The target was a SnoaL-like domain-containing protein from Embleya, possibly a single domain of it. Its site spanned a helix bearing phenylalanine, arginine and aspartate, several strands, and loops including the C-terminal tail.

Target sequence: MIPQGKGSLLVERFHPLAPRERQAIVDLLTRFDYCLDTKDFEGYARCFTSDGVLSLPSGEVRAPDVAEFVRRDLGRFDRTHHMTGNHVFETGDERVRLRANLLAVHRHGTDTRVHWDVGAVYHCVCEHTDHGWRFARVELEVVWENGRADPFS

Starting minibinder, 88 residues: SELERIKKIIKRLGKYGYQFSEAIKENFEELKPVIKYFLENPKMEKVLEHYGLKDIPIEELIERAEKGDVLVLTALANMYYIVYEALQ

All structures and outcomes here were computed rather than measured. Each candidate was made from the working design, the best so far, and compared with it.

## Candidate 1: position 50

When His50 was mutated to Asn, predicted binding was essentially unchanged. In binder helix 4, histidine had hydrogen-bonded to the backbone of target Arg72 and packed against Arg72, Arg76 and Phe152. Asparagine kept only the Arg76 contact, suggesting that the ring was dispensable. The mutation was not kept.

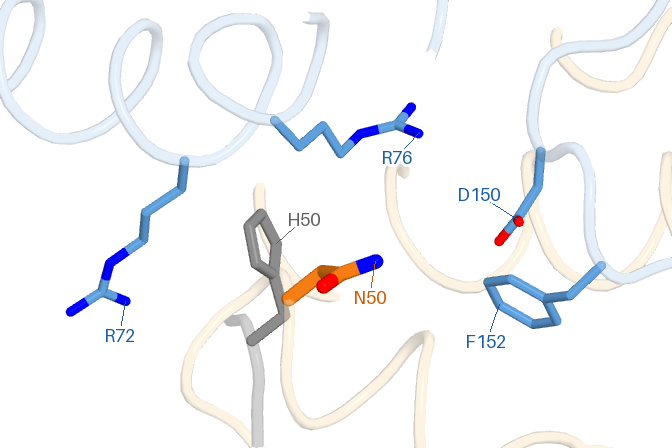
His50 to Asn near target Arg72, Arg76 and Phe152, with the old side chain gray, the new one orange and target residues blue. Only one of the repeated predictions is pictured each time, with dashes for its possible hydrogen bonds; the text goes by what most predictions agree on, which may be fewer bonds.

## Candidate 2: position 21

The model indicated impaired binding for Ser21 to Gln, in helix 2. Both side chains rested against target Ser58, so the contacts did not explain the decline. Serine stayed.

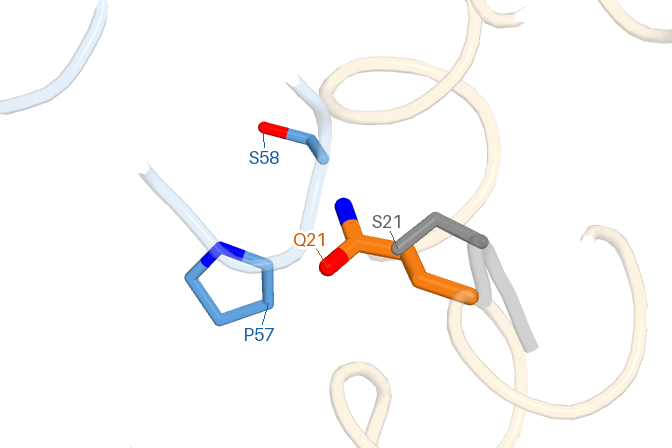
Ser21 to Gln beside target Pro57 and Ser58.

## Candidate 3: position 17

Gly17 to Ala was a predicted improvement and entered the working design. Either residue only grazed target Glu145, and no contact was gained. Alanine favors helices more than glycine does, so it may have steadied helix 2.

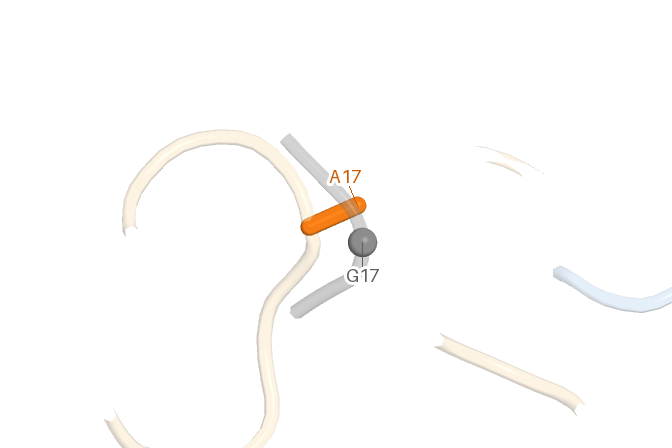
Gly17 to Ala, with no target residue close enough to draw.

## Candidate 4: positions 16 and 50

The variant combining Tyr16 to Glu and His50 to Asp was a far worse predicted binder and was dropped. Loop residue 16 lost its hydrogen bond to the backbone of target Glu145, residue 50 retained only its contact with target Arg76, and the binder shifted. Placing a carboxylate against Glu145 may have caused repulsion, though neither mutation was isolated.

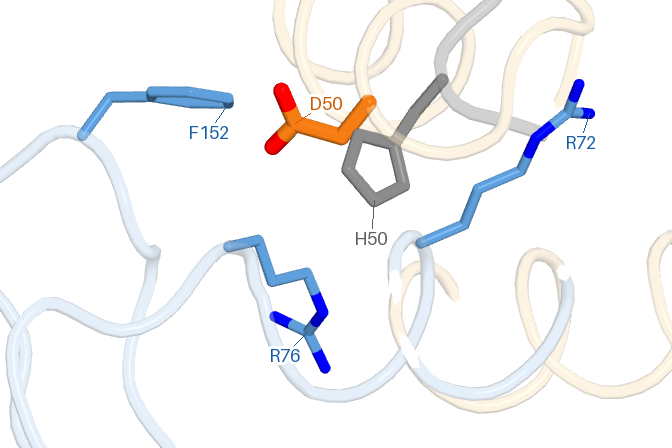
His50 to Asp near target Arg72, Arg76 and Phe152.

## Candidate 5: position 22

Introducing Glu22 to Ser left modelled binding about the same. This helix 2 glutamate had only brushed target Pro57, and serine made no lasting contact, so little seemed at stake. The working design stood.

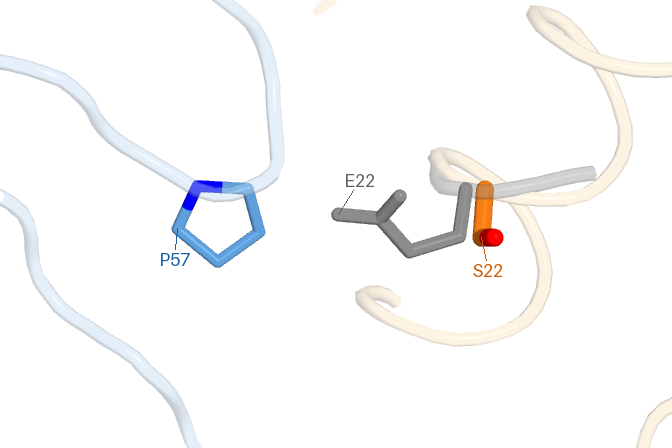
Glu22 to Ser near target Pro57.

## Candidate 6: positions 22 and 82

For Glu22 to Lys with Ile82 to Lys, the model indicated essentially unaltered binding. Lys22 had no stable partner. In helix 6, Lys82 preserved isoleucine's packing against target Asp150, added a salt bridge to it and reached Phe152. Exposed salt bridges often barely repay the cost of shedding water, which may have applied here. Neither mutation was kept.

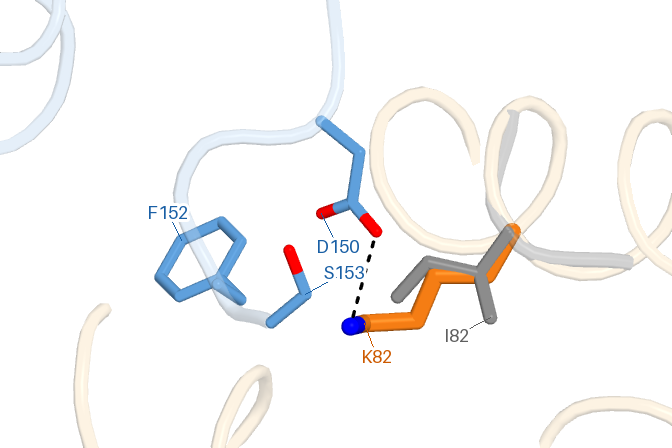
Ile82 to Lys beside target Asp150, Phe152 and Ser153.

## Candidate 7: positions 16 and 50

Tyr16 to Asn with His50 to Asn was a predicted step forward, and both were carried on. Asn16 let go of target Glu145, while Asn50 preserved the hydrogen bonds to target Arg72 and the packing on Phe152, but not on Arg72 or Arg76. Elsewhere, binder Asn78 and Tyr81 reached target Arg148. Asn50 alone had been neutral, hinting at a role for Asn16, but that comparison preceded Ala17.

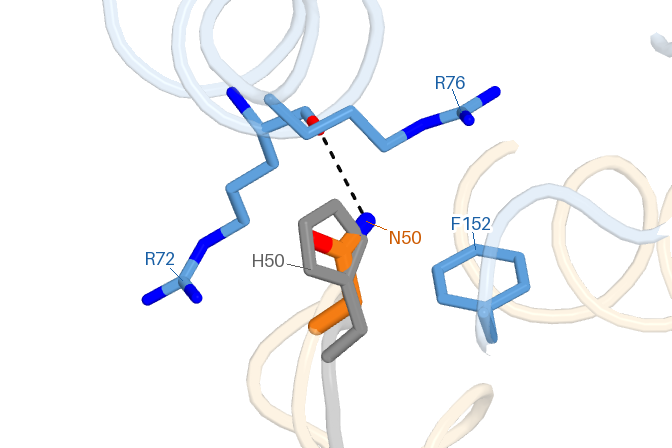
His50 to Asn near target Arg72, Arg76 and Phe152.

## Candidate 8: position 74

The Thr74 to Ile variant was predicted to bind far worse and was discarded. In helix 6, threonine had hydrogen-bonded to target Ser58 and packed against Phe69. With isoleucine, the model could not place the binder reliably. Removing the hydroxyl, adding bulk or both may have spoiled the fit.

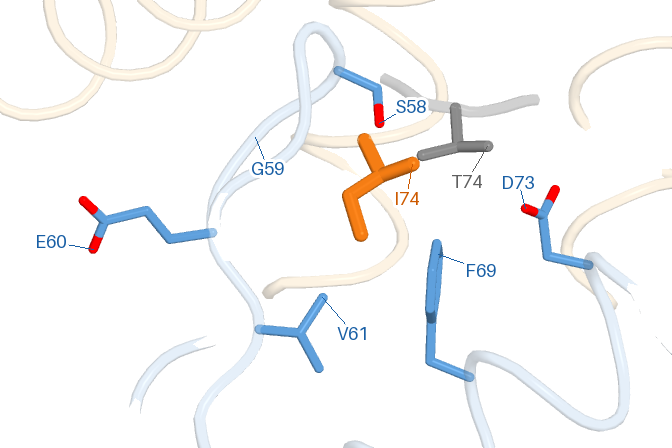
Thr74 to Ile among target Ser58, Phe69 and Asp73.

## Candidate 9: positions 15 and 51

When Lys15 to Glu and Tyr51 to Thr were introduced, predicted binding weakened sharply, and both were rejected. No dependable pose emerged. Loop residue Lys15 had only skimmed target Arg148, whereas Tyr51, in helix 4, had packed against target Arg72 and Asp73 and hydrogen-bonded to Asp73. Losing the tyrosine's reach was the likelier cause.

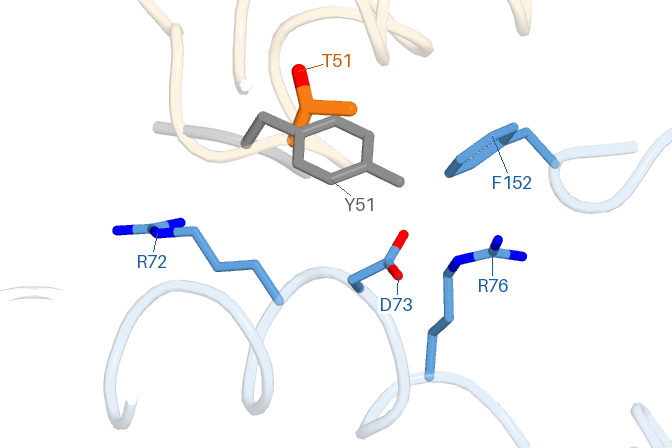
Tyr51 to Thr, overlaid on the earlier pose near target Arg72 and Asp73.

## Candidate 10: positions 50 and 78

The model indicated poorer binding for Asn50 to Met with Asn78 to Glu. Methionine gained packing on target Arg76 but lost the hydrogen bond to Arg72's backbone. In helix 6, Glu78 replaced hydrogen bonds to target Arg76 and Arg148 with salt bridges, and traded Phe152 for Pro151. Matching charges evidently did not suffice, and both asparagines stayed.

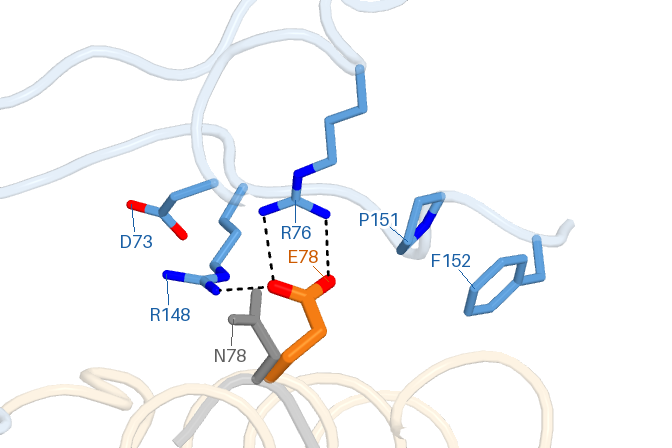
Asn78 to Glu among target Arg76, Arg148, Pro151 and Phe152.

## Candidate 11: positions 21 and 78

Ser21 to Gly with Asn78 to Phe was a large predicted step backward and was set aside. Glycine lost serine's light contact with target Pro57 and Ser58. Phenylalanine lay against target Arg76 and Ala149 through Phe152, but could not hydrogen-bond to the arginines. Lost polar pairing, a looser helix 2 or both may have outweighed the added packing.

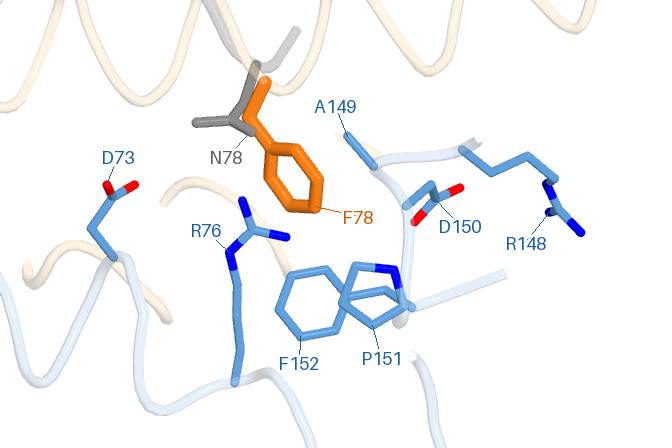
Asn78 to Phe beside target Arg76 and Arg148 through Phe152.

## Candidate 12: positions 51 and 73

The variant with Tyr51 to Val and Leu73 to Tyr was a much poorer predicted binder and was dropped. Its placement was uncertain. Valine could not supply tyrosine's hydrogen bond to target Asp73, and a ring at binder position 73, in helix 6, may have crowded target Ser58, where leucine had rested. Either could have been responsible.

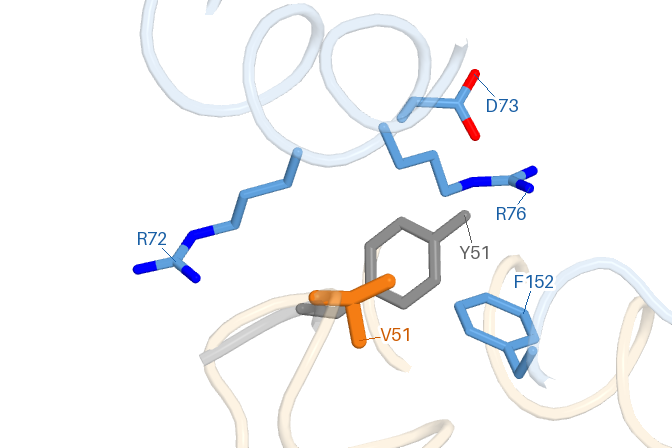
Tyr51 to Val, overlaid on the earlier pose near target Arg72 and Asp73.

## Candidate 13: positions 77 and 81

When Ala77 to Arg and Tyr81 to Trp were introduced in helix 6, predicted binding improved, and both joined the working design. Alanine had made no consistent contact; arginine formed a salt bridge with target Asp73, despite the like charge of Arg76 nearby. Tryptophan maintained the packing and hydrogen bond with target Glu145, and exchanged Arg148 for Trp116 and Ala149. Binder Tyr18 also reached Trp116, suggesting an aromatic cluster, while binder Thr74 lost its hydrogen bond to target Ser58.

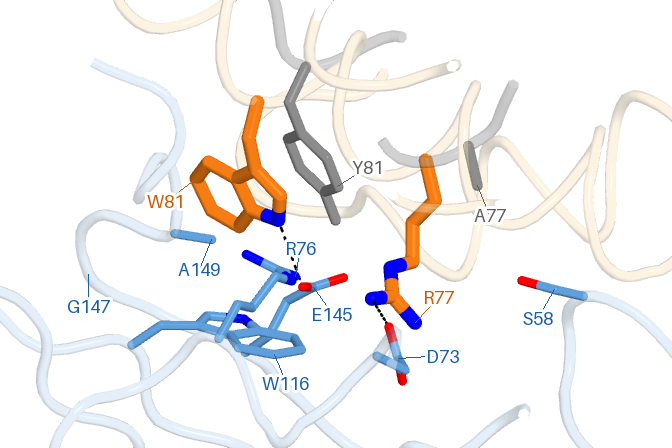
Ala77 to Arg and Tyr81 to Trp near target Asp73, Arg76, Trp116 and Glu145.

## Candidate 14: positions 22 and 81

The model indicated impaired binding for Glu22 to Lys with Trp81 to Tyr, so neither was kept. Lysine lost contact with target Pro57. Tyrosine still engaged target Glu145 and Ala149 but no longer met Trp116. Since Lys22 had appeared tolerable earlier, losing the larger ring probably mattered more.

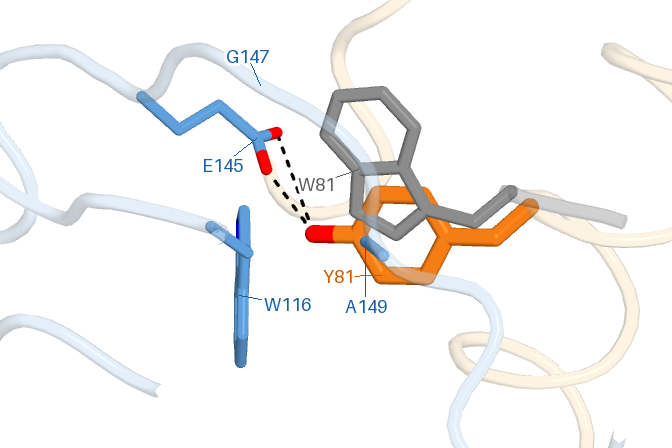
Trp81 to Tyr near target Trp116, Glu145 and Ala149.

## Candidate 15: positions 25 and 69

Lys25 to Trp with Asp69 to His was a major predicted setback and was rejected. The model found no trustworthy binding arrangement. Lys25, in helix 2, had hydrogen-bonded to the backbone of target Pro57, while loop residue Asp69 had scarcely met target Ser58. A rigid indole may have suited that backbone poorly, but the two effects could not be separated.

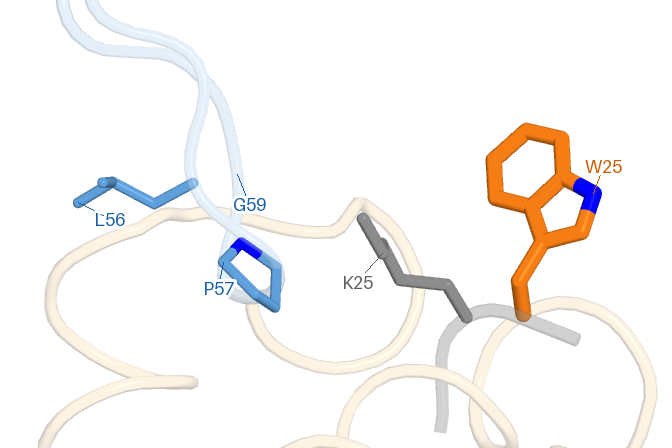
Lys25 to Trp, overlaid on the earlier pose near target Leu56, Pro57 and Gly59.

## The resulting design

Candidate 13 was the best overall, with a confidently modelled interface and far better predicted binding than the start. It carried Tyr16 to Asn, Gly17 to Ala, His50 to Asn, Ala77 to Arg and Tyr81 to Trp.

Final sequence: SELERIKKIIKRLGKNAYQFSEAIKENFEELKPVIKYFLENPKMEKVLENYGLKDIPIEELIERAEKGDVLVLTALRNMYWIVYEALQ

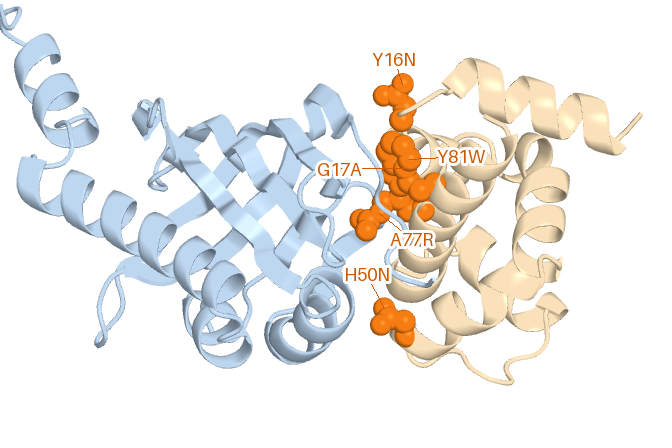
The final complex, with the target pale blue, the binder pale orange and mutated side chains as orange spheres.

## What the predictions favored

The predictions favored aromatic binder residues against the target's strands: Trp81 on Trp116 and Glu145, and Tyr18 on Trp116, Val118 and Val142. Against the target's helix, they favored Tyr51 and Arg77 pairing with Asp73, and compact Thr74 on Phe69, alongside nonpolar binder Val70 and Leu71. Neutral, polar asparagines at binder positions 50 and 78 suited target Arg72, Arg76 and Phe152. Near target Pro57 and Ser58, the preferred binder residues were a small Ser21 and a hydrogen-bonding Lys25. Alanine was preferred to glycine at position 17, while 22 and 82 appeared tolerant.

The predictions argued against isoleucine at 74 and glutamine at 21. Less certainly, because these mutations came in pairs, they disfavored shortening Tyr51, shrinking Trp81, placing rings at 25, 73 or 78, and putting acids at 16, 50 or 78, even where a target arginine lay within reach.